Scientist: The site on this LytTR family transcriptional regulator from Lacihabitans offers a strand edge with backbone groups to pair, flanked by greasy side chains and charges of both signs. How does a 75-residue minibinder satisfy that mixture?

The target is: MALKNLHIIRNIELDPEDILMFESDVNYSLIWLQNGRKLTVAKTLKQISEIVKDAPFVRVNRQVMLNAFHVKCLGDNTNKQTVELNNGVKITFSRRRAADAQNYIQKYLIN

The starting binder is: DAKEEKEAAKAIFEVFKEKAGGDIDDVVVISDENDEDKMEILYVDNNDNPYYNKIKDIDLAEEEAEEFVEKVENQ

Backbone model:
Amino acid sequence: MALKNLHIIRNIELDPEDILMFESDVNYSLIWLQNGRKLTVAKTLKQISEIVKDAPFVRVNRQVMLNAFHVKCLGDNTNKQTVELNNGVKITFSRRRAADAQNYIQKYLIN
Amino acid sequence: DAKEEKEAAKAIFEVFKEKAGGDIDDVVVISDENDEDKMEILYVDNNDNPYYNKIKDIDLAEEEAEEFVEKVENQ
Repeated sequence: MALKNLHIIRNIELDPEDILMFESDVNYSLIWLQNGRKLTVAKTLKQISEIVKDAPFVRVNRQVMLNAFHVKCLGDNTNKQTVELNNGVKITFSRRRAADAQNYIQKYLIN
Repeated sequence: DAKEEKEAAKAIFEVFKEKAGGDIDDVVVISDENDEDKMEILYVDNNDNPYYNKIKDIDLAEEEAEEFVEKVENQ
């Protein structure tokens, strides 16, 4: 699926397919890229969510908004409240967001 | 160390905030999860000119950022 490039910072275009997730750090956000690079920007997850609203990013807890295209699987043997990304990172859903976020992510796992 | 990189990035943003009057929307700190020595600052000025600075010593990130801001401001 071809998505439009994102202007999170002026004069820098990011391909949404290159982004694994956004991680909040108070007033800053970390952009985790597939190639192992991380970009720290002075924007909140709320500000970023407005920029990326047409791409398949979903907030899963207070600190993480992930790319549904890069989810490997939901849950594990003992706890279905987690999600694993293609880079092996595991993230726990907040209890309030778990049902909606899991339903969102499921749409992309059928492929 | 990811914790050291986060603290260095914070120090860099604080330098730009103090020197640039609090507008840090044009600053990006670039790091690599596999190589602590690959930390860089990208600043884009009001004319869309990018400036890069490689951090030589993560423990001195604040001092290196201050030097970088002075160079950019003297352009």

Colleague: Its first strand and the following loop pair with the backbone of target G36, K38 and T40. Its first helix covers target Y28, and other strands reach the target's R10 loop. Every structure and effect on binding here comes from computation, not experiment. Each mutant is built on the reference, the best design so far, and its changes are kept only if it improves on it.

Scientist: What does K10R do in the first helix?

Colleague: It is predicted to bind better and becomes the reference. The lysine has no lasting partner, whereas arginine forms a salt bridge with target D25 and rests against target Y28. Its flat, charged tip probably suits an acid beside an aromatic ring.

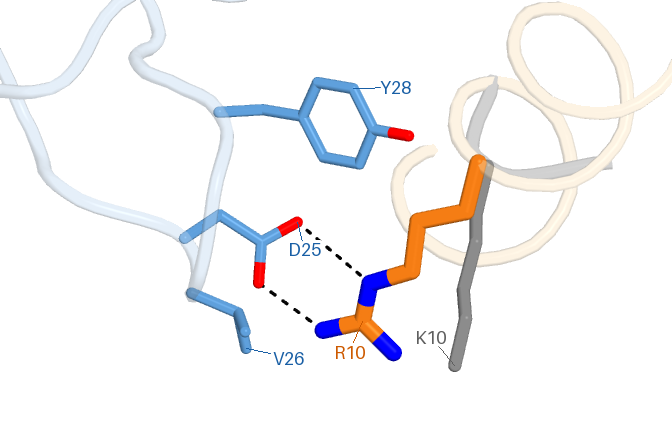
K10R beside target D25, V26 and Y28, with the old side chain gray, the new one orange and target residues blue. The close-ups each come from a single predicted structure, whose polar contacts are dashed; the text goes by what most predictions agree on, which may be fewer bonds.

Scientist: And K6N, a turn earlier?

Colleague: Expect a weaker binder. Asparagine still touches target D25 but loses lysine's salt bridge to target E23 and its contact with L30. Length and charge both seem useful, and a new bridge from binder E5 to target K38 does not compensate.

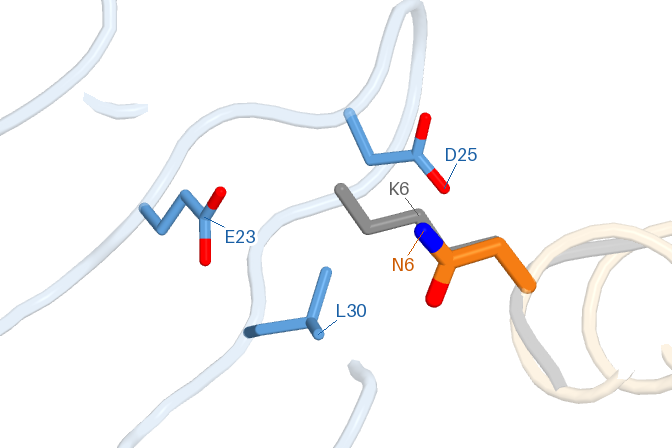
K6N with target E23, D25 and L30.

Scientist: What about E14I, further along that helix?

Colleague: It is predicted to bind far worse. Isoleucine meets target Y28 more fully than glutamate does, but contacts with target T40, R10 and N11 drop away elsewhere. The local contact does not explain so large a loss.

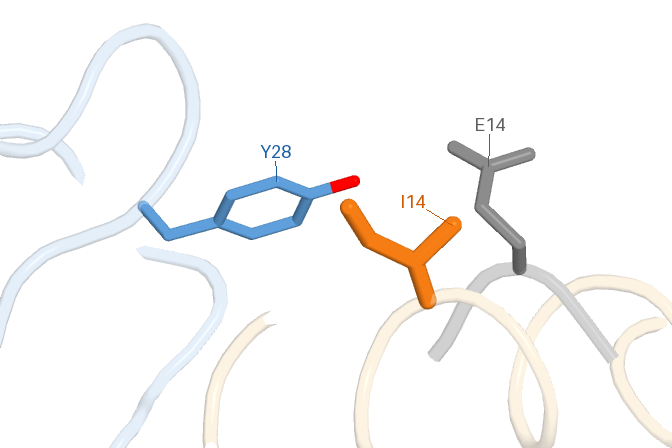
E14I near target Y28, with the old binder laid onto the new pose.

Scientist: How does F13L+D26N+S31T fare?

Colleague: This mutant is expected to be a stronger binder, and all three changes carry forward. In the helix, leucine keeps phenylalanine's contacts with target Y28, T40 and V41 but leaves A42. Loop residue N26 gives up the bridge to target R10, and strand residue T31 preserves backbone pairing with target K38. Binder R10 now nestles against target D25 and V26, and binder E14 hydrogen-bonds to target Y28. The helix may sit better, though no change is isolated.

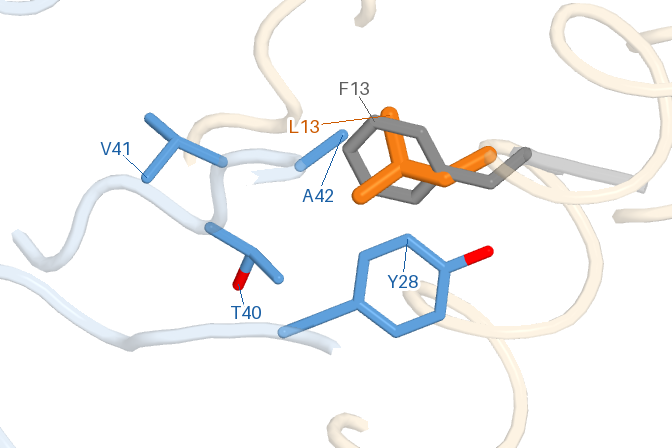
F13L with target Y28, T40, V41 and A42.

Scientist: What happens with K6P+A9I+E33N?

Colleague: A far weaker binder is expected. Proline loses lysine's hold on target E23, D25 and L30, and may distort the helix. Binder I9 meets target T40 as alanine does, but neighbouring helix contacts thin out. Loop residue N33 adds a hydrogen bond to target K38 without rescuing the mutant.

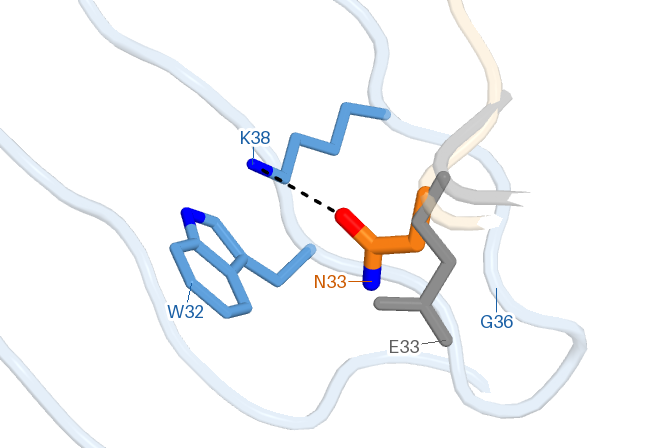
E33N with target W32, G36 and K38.

Scientist: And E14R+K17Q+I30L+D48E?

Colleague: Predicted binding is about the same, so the reference stays. The hydrogen bond to target Y28 passes from binder position 14 to Q17, and binder L30 still meets target L39. In the third strand, E48 loses the bridge to target R10 while binder D25 gains one. These trades may cancel.

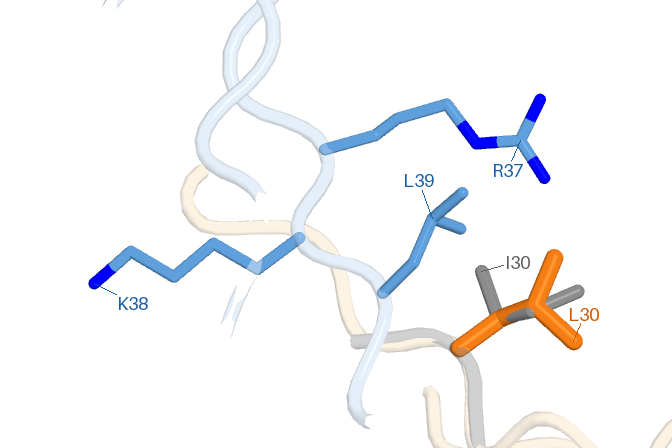
I30L with target R37, K38 and L39.

Scientist: What of D32T+N34T+D48Y?

Colleague: It is predicted to bind far worse. In the reference, binder D32 and N34 only graze the target around G36, while D48 engages target R10 and N11. A bulky ring may disrupt that spot, but the mutant cannot be placed reliably, so its contacts are unknown.

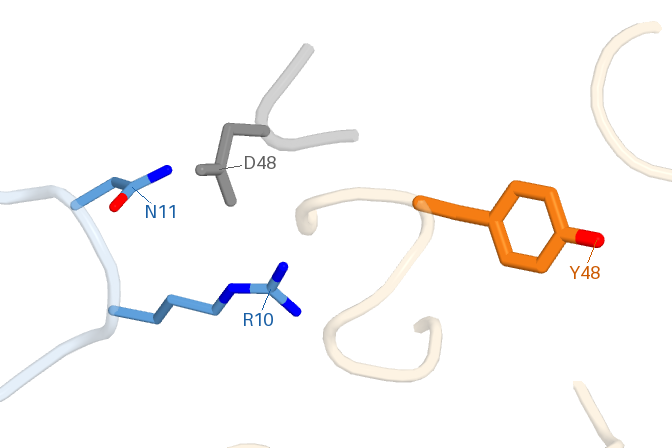
D48Y near target R10 and N11, with the mutant laid onto the earlier design's pose.

Scientist: How about L13Y+N26E+V27Y?

Colleague: That is expected to be a much weaker binder. Y13 reaches target A42 and bonds to the T40 backbone, E26 bridges to target R10, and strand residue Y27 makes little contact. Meanwhile, binder E14 loses packing against target Y28, binder V28 leaves target V41, and binder D45 loses its backbone bond to target R10. Added bulk may unsettle the existing fit.

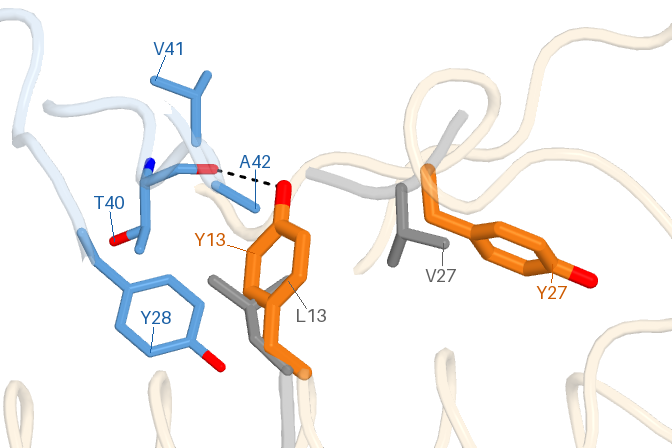
L13Y+V27Y with target Y28, T40, V41 and A42.

Scientist: What does A9I+E33Y+K38R give?

Colleague: It is predicted to bind worse. Y33 spreads over target W32, R37 and K38, but binder R38, like the lysine, puts positive charge near target R37. Binder I9 stays on target T40 while binder K6 and R10 lose packing, perhaps because a larger residue props the helix away.

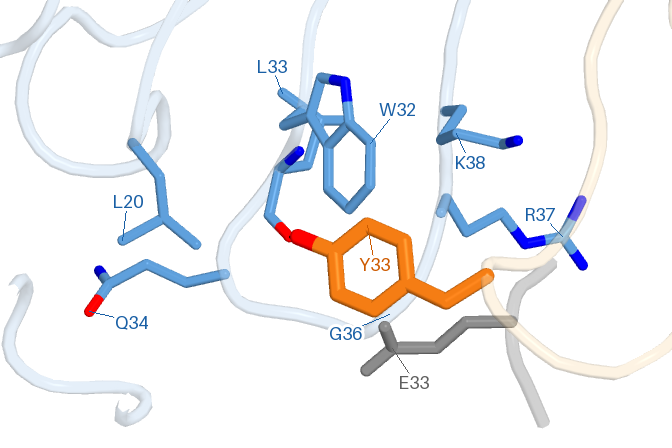
E33Y with target W32, L33, G36, R37 and K38.

Scientist: And E33D alone, in that loop?

Colleague: Expected binding hardly moves. Aspartate keeps the backbone bond with target G36 and adds a salt bridge to target K38. An exposed charge pair may barely repay the cost of displacing water.

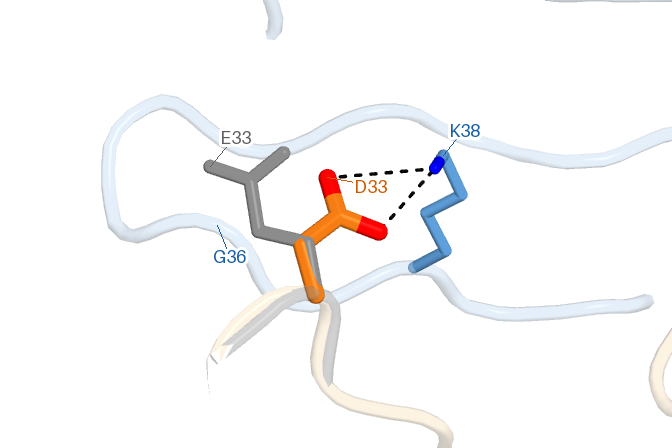
E33D with target G36 and K38.

Scientist: What about L13Y+I30V+D48E?

Colleague: The prediction is for much worse binding. Y13 again adds target A42 and the T40 backbone, V30 adds target R37, and E48 loses its polar links to target R10 and N11. D48E also appears in a neutral mutant, whereas both Y13 mutants fare badly, so suspicion falls on tyrosine, without proof.

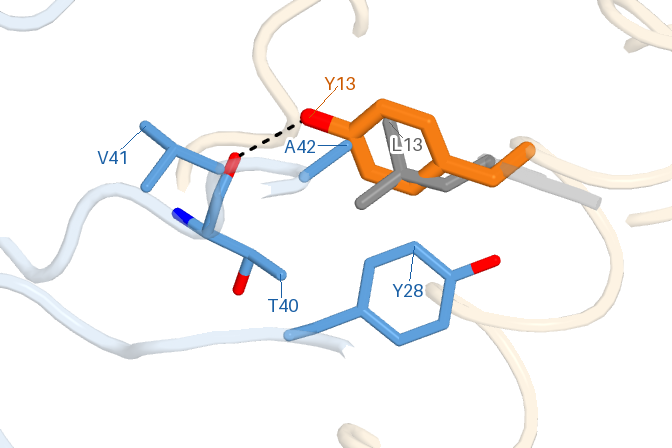
L13Y with target Y28, T40, V41 and A42.

Scientist: How does the helix take E14M?

Colleague: Predicted binding is essentially unchanged. Methionine loses the hydrogen bond to target Y28 and only brushes the ring, so that bond seems dispensable. Isoleucine's earlier penalty may reflect its branched shape more than its greasiness, though the reference differs.

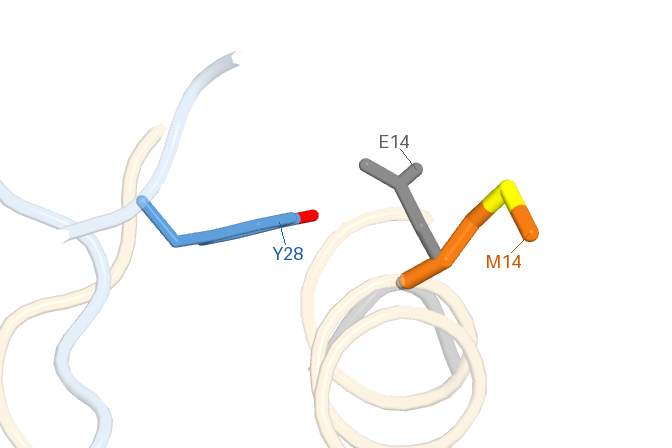
E14M with target Y28.

Scientist: And A9L+D32E+K38D?

Colleague: This is expected to be a weaker binder. E32 bridges to target R37, and D38 removes a like charge near it. Yet with leucine replacing alanine against target T40, the helix loses contact with target L30, V26 and V41. Crowding at position 9 is again plausible.

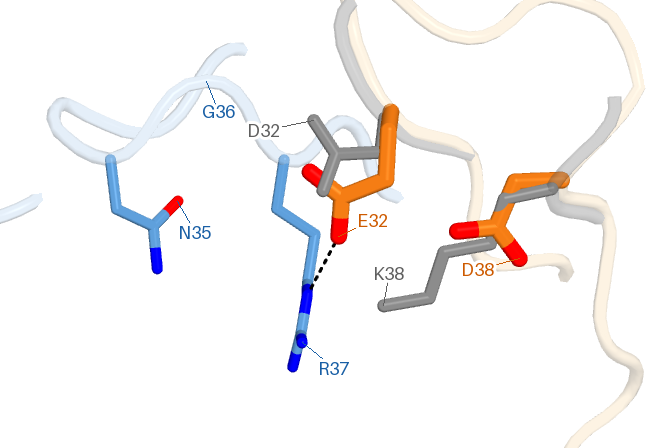
D32E+K38D with target N35, G36 and R37.

Scientist: What about V28A+I30F+L42K+D48N, across the strands?

Colleague: It is predicted to bind far worse. A28 loses target V41, F30 adds target R37, and N48 lets go of target R10 and N11. K42 replaces leucine with a charged side chain against hydrophobic target I12, a likely mismatch, though blame cannot be apportioned.

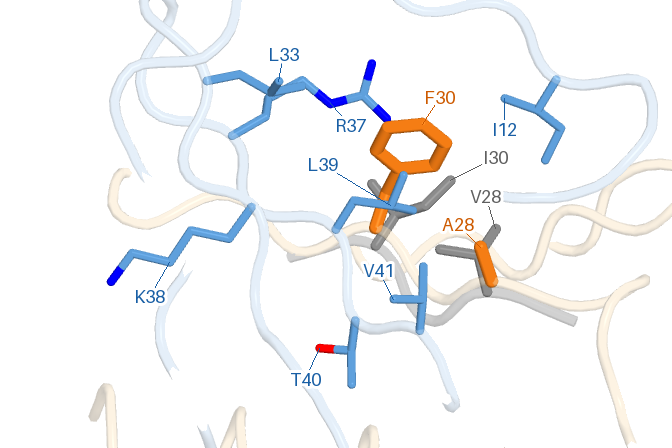
V28A+I30F with target I12, R37, L39 and V41.

Scientist: And K6N+V29N+K38L+L42V?

Colleague: A much weaker binder is expected. N6, already unfavourable alone, loses the bridge to target E23, and the shorter V42 scarcely reaches target I12. N29 keeps its backbone pairing with target T40, although asparagine generally suits strands less than valine. L38 removes the like charge near target R37, to no overall benefit.

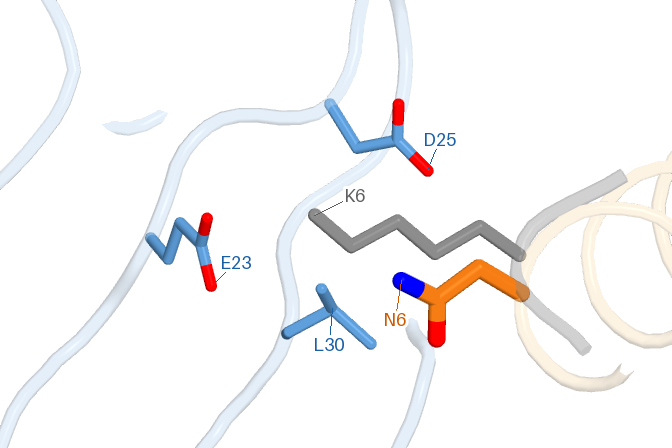
K6N with target E23, D25 and L30.

Scientist: What comes of E4A+E14D+V28A+D45N?

Colleague: It is predicted to bind better and becomes the reference. D14 adds a backbone hydrogen bond to target Y28, and A28 trades target L39 and V41 for I9. Position 4 stays off the interface, while N45 retains the backbone bond to target R10. That arginine also gains a bridge from binder D25 and contact with binder N26. Shorter side chains may allow a closer fit, but the credit belongs to the set.

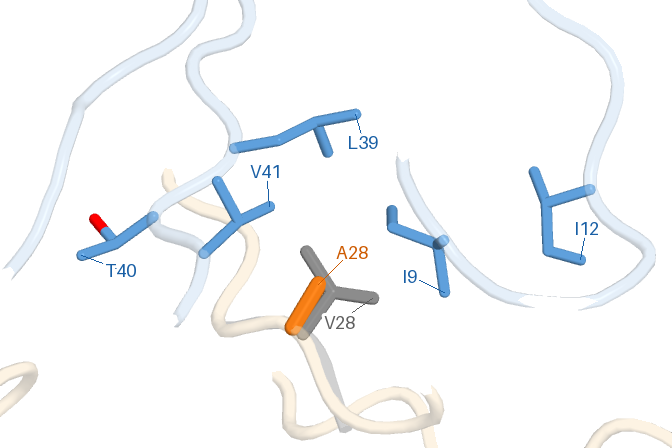
V28A with target I9, I12, L39, T40 and V41.

Scientist: How about A2S+R10K+D14E+K71E?

Colleague: No real difference in binding is predicted. Binder K10 keeps the bridge to target D25 but loses V26, and E14 loses the backbone bond to target Y28 while keeping its other contacts. Helix positions 2 and 71 stay clear of the target. In this setting, lysine seems able to do much of arginine's job.

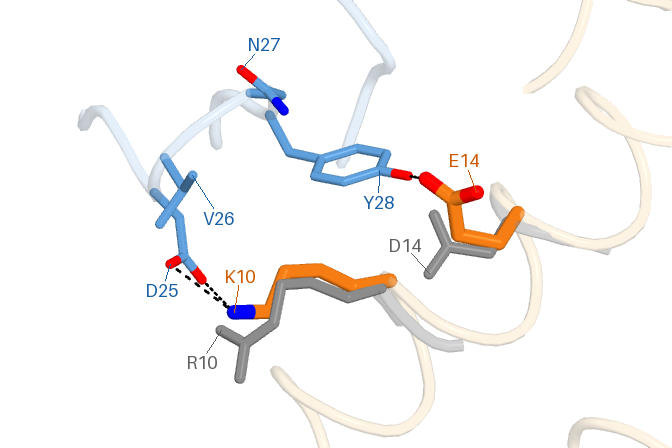
R10K+D14E with target D25, V26, N27 and Y28.

Scientist: And D48N by itself?

Colleague: It is expected to bind about equally well. Asparagine loses the bridge to target R10 but keeps its backbone bond and packing with target N11. The charge looks optional here, perhaps because binder D25 also pairs with that arginine.

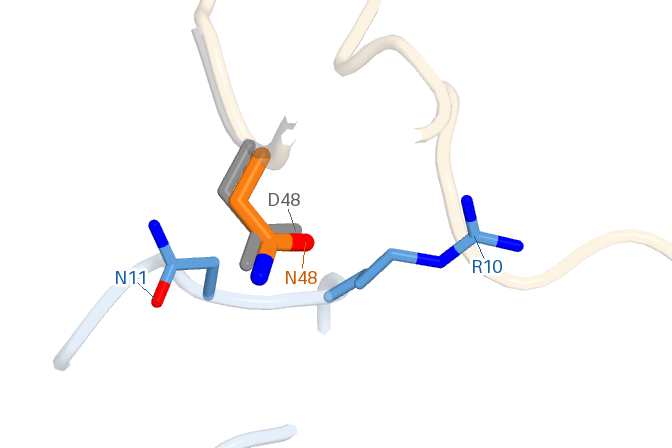
D48N with target R10 and N11.

Scientist: What does D25W+A28M+D48H do?

Colleague: It is predicted to bind worse. In the loop, W25 abandons aspartate's backbone pairing and salt bridge with target R10 for a backbone bond to target K43. H48 still touches target R10 and N11 but also loses its bridge. M28 adds target L39 and V41, which may not offset stripping the arginine of its acidic partners.

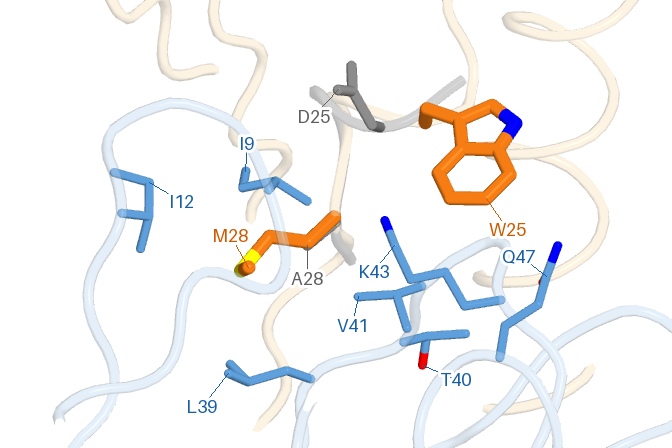
D25W+A28M with target I9, L39, V41 and K43.

Scientist: Which design comes out best overall?

Colleague: The one carrying E4A+K10R+F13L+E14D+D26N+V28A+S31T+D45N, which is predicted to bind far better than the start, with a confidently modelled interface.

Its sequence is: DAKAEKEAARAILDVFKEKAGGDIDNVAVITDENDEDKMEILYVNNNDNPYYNKIKDIDLAEEEAEEFVEKVENQ

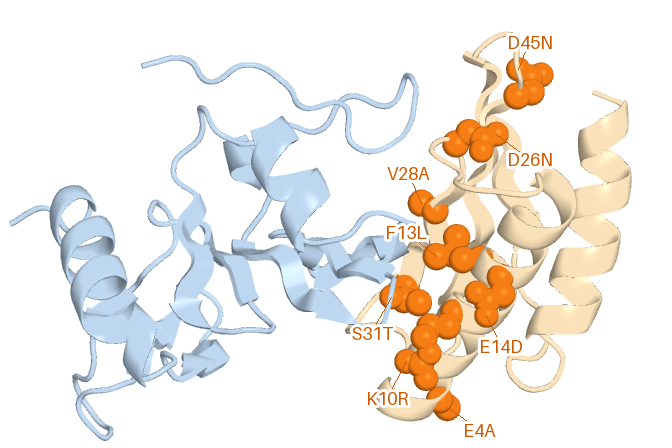
The final complex, with the target pale blue, the binder pale orange and side chains that differ from the start as orange spheres.

Scientist: So what does this target want from a binder?

Colleague: The predictions favor backbone pairing from binder positions 29, 31 and 33 to target T40, K38 and G36, with a closely seated helix alongside. That helix does best with lysine at 6 for target E23, a long positive side chain at 10 for target D25, alanine at 9, leucine at 13 and aspartate at 14 by target Y28, though glutamate also serves. They also favor aliphatic residues at 30 and 42 for target L39 and I12, backbone bonds from 44 and 45 to target R10, and an acid near that arginine, as at 25.

They argue against asparagine at 6 and isoleucine at 14 and, from combined changes only, against proline at 6, bulk at 9, tyrosine at 13, and a charged or shortened side chain at 42. Extra contacts at 32 and 33 bring no evident predicted gain, so preserve the fit of the helix and the target's R10 loop first.